User: How can a nanobody grip a mostly helical surface where greasy and aromatic side chains lie among charged ones? My target is an Hpt domain-containing protein from Pseudomonas, possibly just one domain of it.

Target sequence: MLVSLMNEAREDGALLEQALASADAPLVMERLHRLVGSLAFVGGADLERHGEQLIAQVQVYGLVASTPQLHAFQRNLQVYITYLSRL

Starting nanobody: EVQLVESGGGTVQPGGSLRLSCEVSGTTFNIFATGWDRQAPGKQRELVATISTSGIRLYADSVKGRFAISRDKDKNTVYLEMNNLKPEDTAVYYCDVDGEDPSGNVGERSWGQGTQVTVSS

Structure prediction before any mutation:
């Protein structure tokens, strides 16, 4: 169960990275919504809230202006995945 | 290279408190997380706590409510406040960091040589 959820989170994170590299704003938003939904499921409440705020920011200011916040979210996701793997 | 120097370890009685410090110096990665592991004799190293640079704090279940991790961004220093210490907290405590290169690639975790904490009854 936990290993499967961690693998899903890693895959979703990688897909978000690919979407960001292609500067595909609709795809980035799709990946963010999917990640936030998954985080609600696995109990990462702080990271879920961060993701929701990020979605709102991208909607208002666009992808380019939100790049630093998107990067911070990606790193926090990595911190959380690493934490789960070390429990 | 990054250097990690742990300090603040020592011997205390059960119920006592200690504060560990970890100074991070040397060639700078973009550090995005710092934390503490511990290893007791004959046991595997285990996570104690981690803090992201954006302030997300995560703890192992065994230390929740007793330990607090914090970061002083001005000094590149991470602290672990340990309260209500128990004999099972006896271990070498290691500081660690996670960082990324300028291209955004995550490097291998760096960690220090450790500081001994002994809780003796």
């Amino acid at each position: 169960m936990l290993v499967s959820l961690m693998n899903e989170a890693r895959e979703d994170g990688a897909l978000l990275e690919q979407a960001l590299a292609s500067a595909d704003a609709p795809l980035v938003m799709e990946r963010l919504h999917r990640l936030v939904g998954s985080l609600a499921f696995v109990g990462g409440a702080d990271l879920e809230r961060h993701g929701e705020q990020l979605i709102a920011q991208v909607q208002v200011y666009g992808l380019v202006a939100s790049t630093p916040q998107l990067h911070a979210f990606q790193r926090n996701l990595q911190v959380y995945i690493t934490y789960l793997s070390r429990l | 290279e990054v250097q990690l120097v742990e300090s603040g370890g020592g011997t205390v009685q059960p119920g006592g408190s200690l504060r560990l410090s970890c100074e991070v110096s040397g060639t700078t990665f973009n550090i995005f997380a710092t934390g503490w592991d511990r290893q007791a004799p004959g046991k595997q190293r285990e996570l104690v706590a981690t803090i992201s640079t954006s302030g997300i704090r995560l703890y192992a279940d065994s230390v929740k409510g007793r330990f607090a991790i914090s970061r002083d961004k001005d000094k590149n220093t991470v602290y672990l406040e340990m309260n209500n210490l128990k004999p099972e907290d006896t271990a070498v405590y290691y500081c660690d960091v996670d960082g990324e290169d300028p291209s955004g690639n995550v490097g291998e975790r760096s960690w220090g040589q450790g500081t001994q904490v002994t809780v003796s009854s």

Expert: It has to cover the nonpolar patches while leaving nearby charges with partners or water. The structures and outcomes here are model predictions, so experiments might show something different. Numbering runs sequentially along each chain, with no antibody scheme.

User: Each round changes the best design so far. What does Y59W, in the binder's CDR2, do?

Expert: It ranks about the same, so the starting design stays. Both residues hydrogen-bond to target Y83 through their backbone, a contact that survives swapping one aromatic side chain for another.

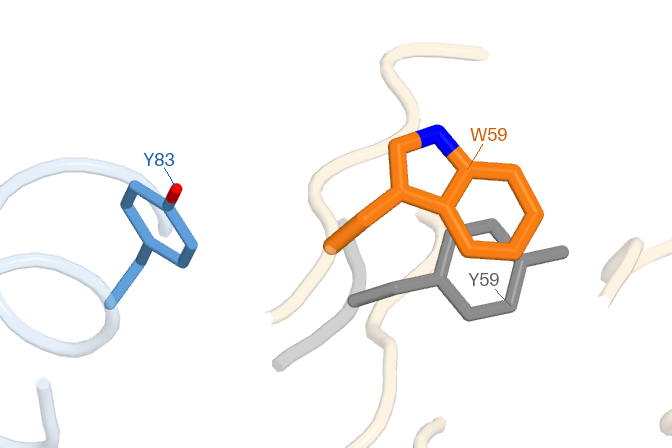
Y59W beside target Y83, with the old side chain gray, the new one orange and the target's residues blue. In every panel, a dashed line is a polar contact in that particular model; the text follows the consensus of the predictions, so the two can differ.

User: And L58R, next door?

Expert: Predicted binding is far weaker. Binder L58 rests against target Y80 and Y83, and with arginine there the nanobody has no reliable placement. A charge is probably a poor substitute for leucine's hydrocarbon against these rings.

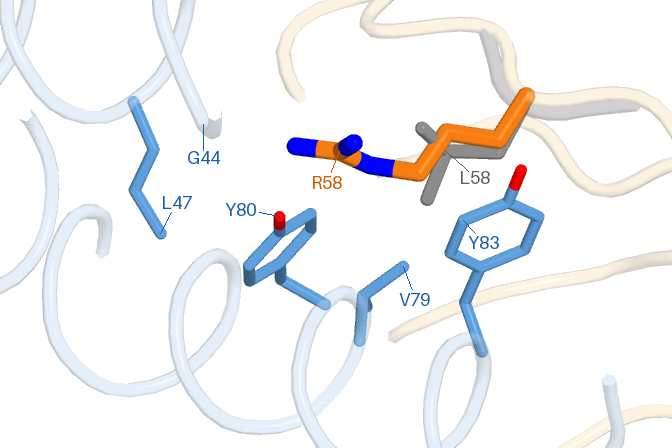
L58R laid onto the earlier pose, near target L47, V79, Y80 and Y83.

User: What about something small, L58A?

Expert: It ranks far lower too, with an uncertain pose. Alanine adds no charge, which suggests that simply losing leucine's reach toward the target's tyrosines is costly.

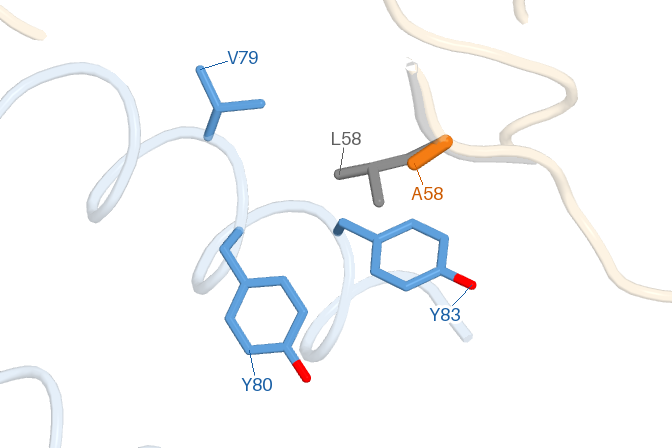
L58A overlaid on the earlier pose, with target V79, Y80 and Y83.

User: How does L58K fare?

Expert: It is predicted to bind far worse, and no dependable complex emerges. Lysine has a long hydrocarbon stem, but being flexible and tipped with a charge, it apparently cannot replace leucine against target Y80 and Y83.

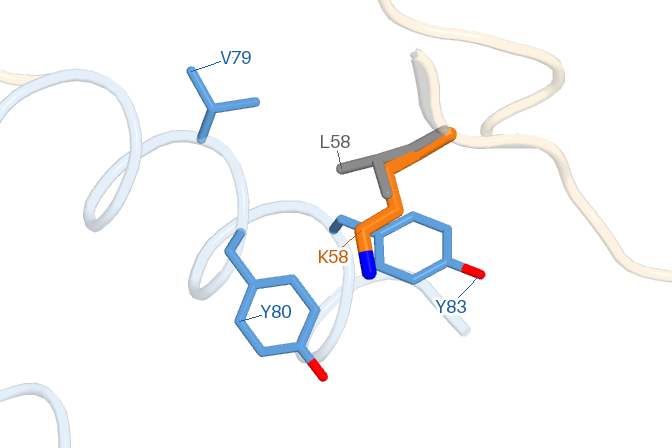
L58K superimposed on the earlier pose, beside target V79, Y80 and Y83.

User: Suppose L58A comes with R109V, in CDR3?

Expert: The pair ranks far lower and cannot be placed with confidence. Binder R109 sits near target R86, so removing its positive charge might ease repulsion. Any such relief fails to rescue L58A, and the effect of R109V alone remains unknown.

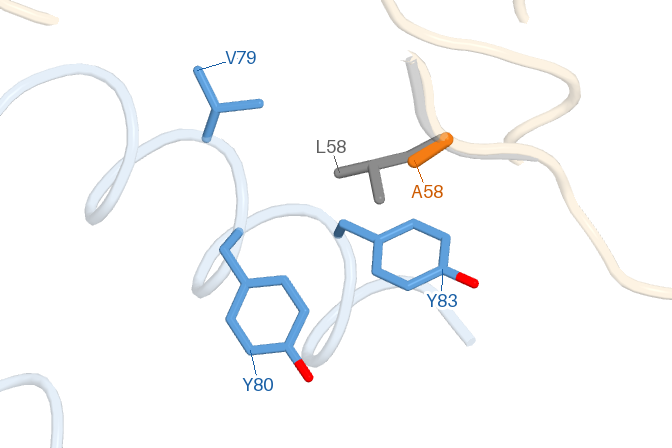
L58A from this variant, laid onto the earlier pose near target V79, Y80 and Y83.

User: What happens with E100Q, also in CDR3?

Expert: Predicted binding is much weaker. Binder E100 hydrogen-bonds to target H71 and lies against target R75, forming a salt bridge with it. Glutamine has a similar shape but no charge, and the pose becomes uncertain, so the charge seems to matter in this design.

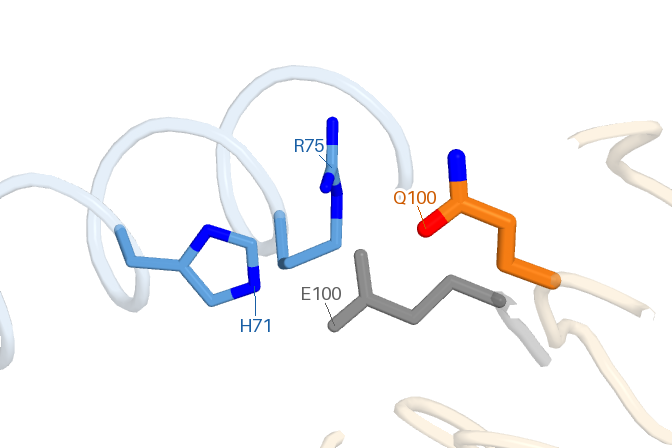
E100Q overlaid on the earlier pose, with target H71 and R75.

User: Back in CDR2, what about Y59I?

Expert: It ranks lower, with no trustworthy pose. Binder Y59 bonds to target Y83 through its backbone, which isoleucine also has, so the contacts don't explain the drop. Perhaps an aromatic side chain supports the local backbone shape better.

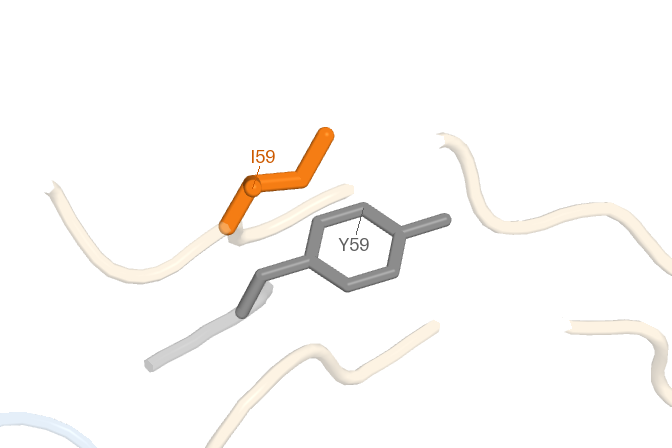
Y59I, with no target residue close enough to be drawn.

User: What does E108V do in CDR3?

Expert: It is predicted to bind far better and becomes the best design so far. Binder E108 has no steady target contact, whereas V108 rests against target R86. Arginine has a hydrocarbon stem as well as a charged tip, which may suit a small nonpolar neighbor.

The interface also shifts elsewhere. Binder R57 gains a salt bridge and a backbone hydrogen bond to target D46, binder L58 reaches target V79, and binder R109 no longer sits close to the like charge of target R86. Binder E100 loses its hydrogen bond to target H71 and its salt bridge to target R75, so those appear dispensable in this arrangement. The gain may reflect the whole shift.

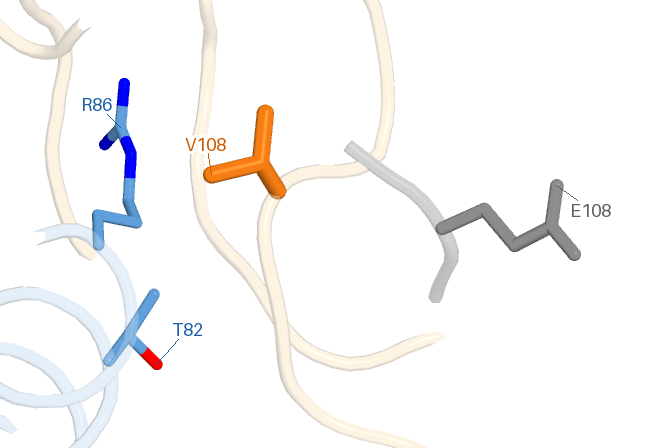
E108V near target T82 and R86, with the old binder laid onto the new pose.

User: With V108 carried forward, what about F32G in CDR1 plus T50R in CDR2?

Expert: That ranks far lower, and the pose is unresolved. Binder F32 lies against target R75 and Q78, while binder T50 only grazes target V79. Glycine removes a broad packing surface and arginine brings bulk and charge near a nonpolar residue; either could be responsible.

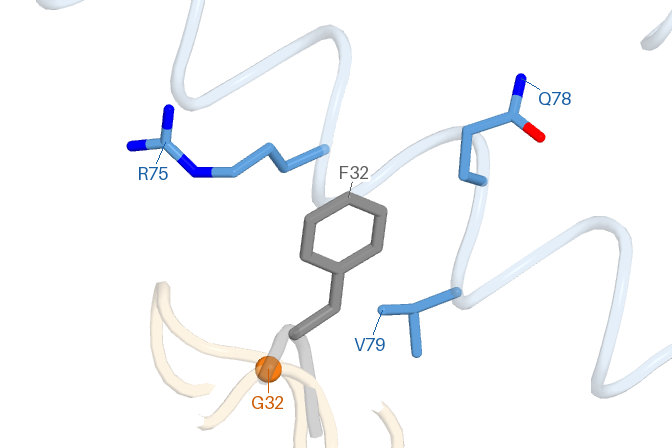
F32G from this variant, superimposed on the earlier pose with target R75, Q78 and V79.

User: And Y59V together with V106W, in CDR3?

Expert: Predicted binding is far weaker. Binder V59 merely brushes target Y83, without the backbone hydrogen bond, while W106 leans on target Q78 as valine did. Binder S52 gains contact with target V79, and binder D98 trades its contact with target T82 for a salt bridge to target R86. However, V108 leaves that arginine and binder R109 comes close to it again. The losses seem to outweigh the gains, though this round cannot separate the two changes.

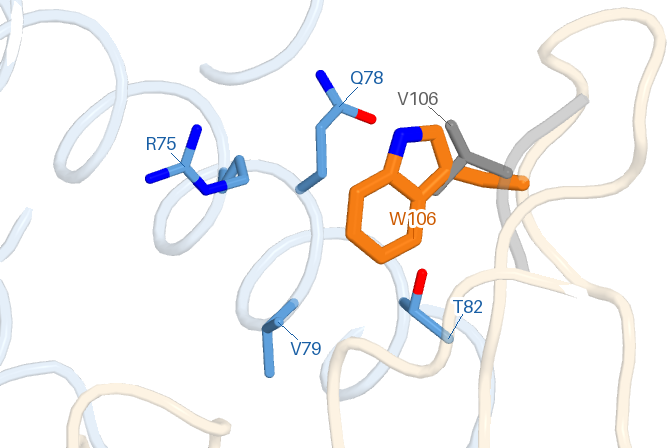
V106W with target R75, Q78, V79 and T82.

User: How about F32L with S54Y, in CDR2?

Expert: This pair is predicted to bind much worse, with no settled placement. Leucine offers target R75 and Q78 less surface than phenylalanine, and tyrosine may be too long to keep serine's hydrogen bond to target N76. Neither change can be blamed alone.

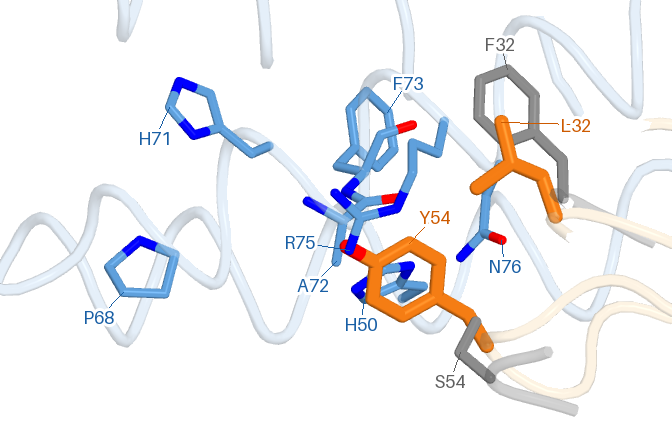
S54Y and F32L laid onto the earlier pose, near target H50, H71, R75 and N76.

User: What comes of combining L58F and Y59W?

Expert: The combination ranks higher, and both changes join V108 in the best design so far. Binder F58 keeps leucine's contacts with target V79, Y80 and Y83 and also reaches target L47, while W59 keeps the backbone hydrogen bond to target Y83. Nearby, binder I56 now meets target H50, and binder R57 settles against target D46.

The larger ring plausibly fills this nonpolar patch more fully. Y59W alone made little difference earlier, which fits that reading, but L58F is not tried alone, so the credit belongs to the pair.

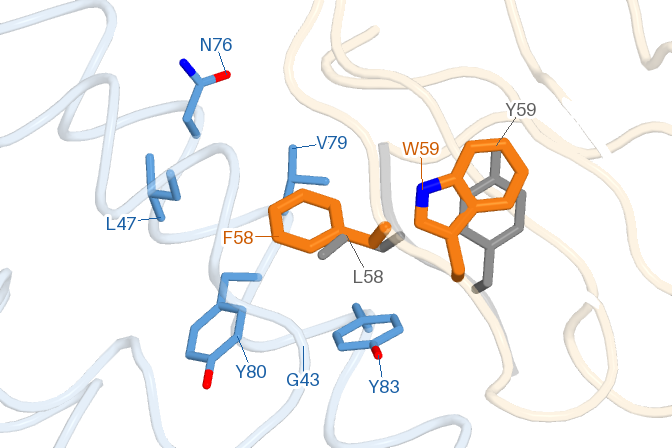
L58F and Y59W with target L47, V79, Y80 and Y83.

User: From there, what does S52Y do in CDR2?

Expert: It ranks far lower. Binder S52 hydrogen-bonds to target N76, and the tyrosine variant has no reliable pose. Tyrosine also carries a hydroxyl, but at the end of a bulky ring that probably does not fit here.

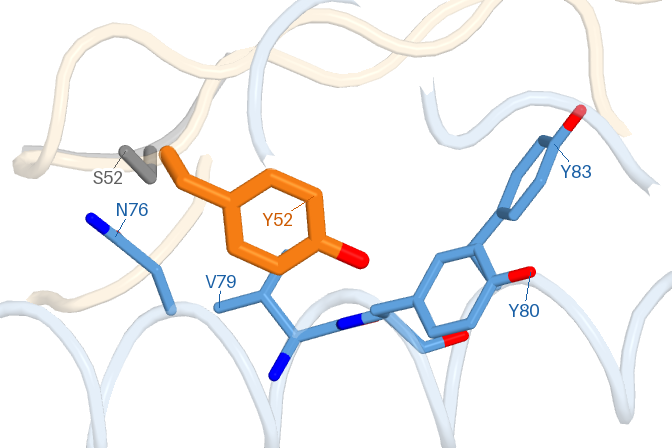
S52Y overlaid on the earlier pose, with target N76, V79, Y80 and Y83.

User: What about T50L with F58Q?

Expert: Predicted binding is much weaker, and the arrangement is uncertain. Binder T50 only skims target R86, whereas F58 covers the patch from target L47 to Y83. A polar amide likely suits that patch poorly, although the larger leucine at binder position 50 may contribute.

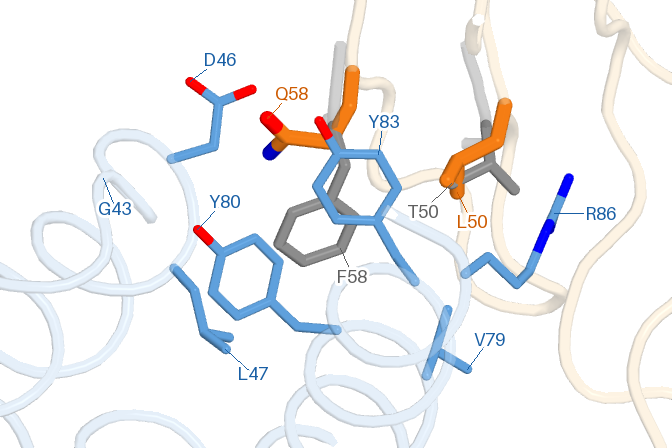
F58Q and T50L with target L47, V79, Y80, Y83 and R86.

User: And R57A with F58Y, both in CDR2?

Expert: The variant is predicted to bind far worse and lacks a dependable pose. Alanine cannot form binder R57's salt bridge with target D46, and tyrosine adds a hydroxyl where F58 meets a largely nonpolar surface. Either or both could account for the loss.

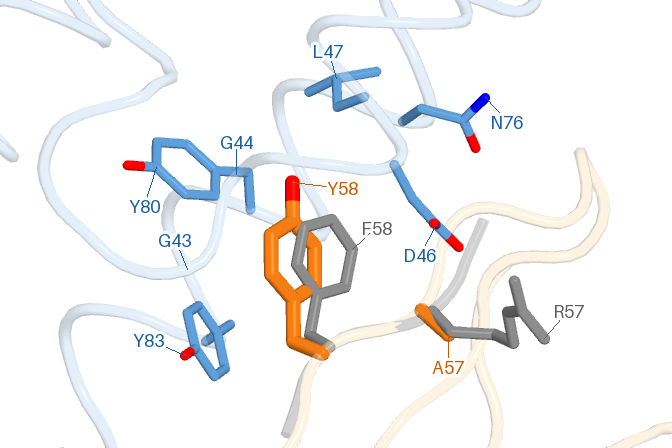
F58Y and R57A laid onto the earlier pose, near target D46, L47, Y80 and Y83.

User: How does F58I do on its own?

Expert: It ranks far lower, again without a convincing placement. Isoleucine is nonpolar, but it branches close to the backbone and probably cannot span target L47, V79, Y80 and Y83 as the ring does. Since leucine serves in earlier designs, shape seems to matter along with greasiness.

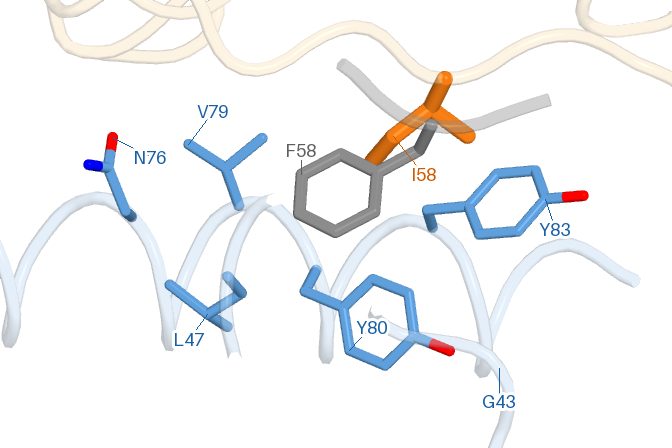
F58I with target L47, V79, Y80 and Y83.

User: What does D98Q do in CDR3?

Expert: It is predicted to bind worse, so D98 stays. Binder D98 rests on target T82; glutamine keeps that contact, adds a hydrogen bond to it and reaches target V79. These added contacts don't explain the result, though losing a negative charge near target R86 might.

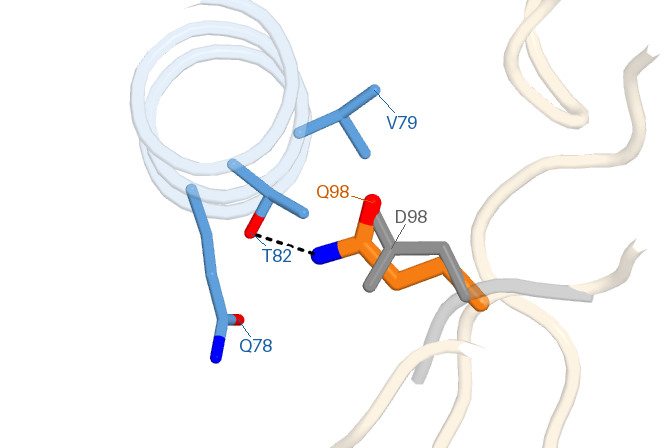
D98Q with target Q78, V79 and T82.

User: Which design is best overall?

Expert: The one carrying L58F, Y59W and E108V. It ranks far higher than the start, and its predicted interface is moderately confident.

Final sequence: EVQLVESGGGTVQPGGSLRLSCEVSGTTFNIFATGWDRQAPGKQRELVATISTSGIRFWADSVKGRFAISRDKDKNTVYLEMNNLKPEDTAVYYCDVDGEDPSGNVGVRSWGQGTQVTVSS

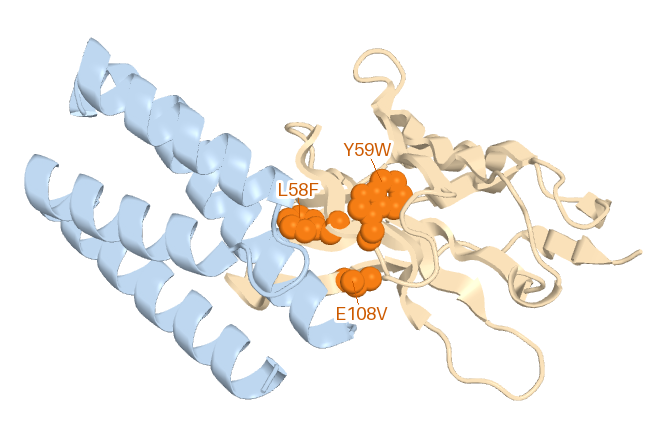
The whole final complex, with the target pale blue, the binder pale orange and the side chains that differ from the start as orange spheres.

User: So what does this target want from a binder?

Expert: The predictions favor a well-shaped nonpolar side chain at binder position 58, against target L47, V79, Y80 and Y83. Phenylalanine, paired with W59, does best, and leucine serves. They also favor an aromatic residue at binder position 59, whose backbone bonds to target Y83, and valine over glutamate at position 108, beside target R86.

Around that core, the favored design pairs charges: binder R57 with target D46, and binder D37 and D96 with target R86. The binder's own framework L47 lies against target Y83 and R86, its F32 covers target R75, Q78 and V79, and its small S52 and S54 hydrogen-bond to target N76. Most of these supporting positions are never changed alone, so their individual worth is less certain.

The predictions disfavor alanine, isoleucine or a positive charge at binder position 58, isoleucine at 59 and a bulky ring at 52. They also favor keeping the acid at 98 and, at least in the starting design, at 100.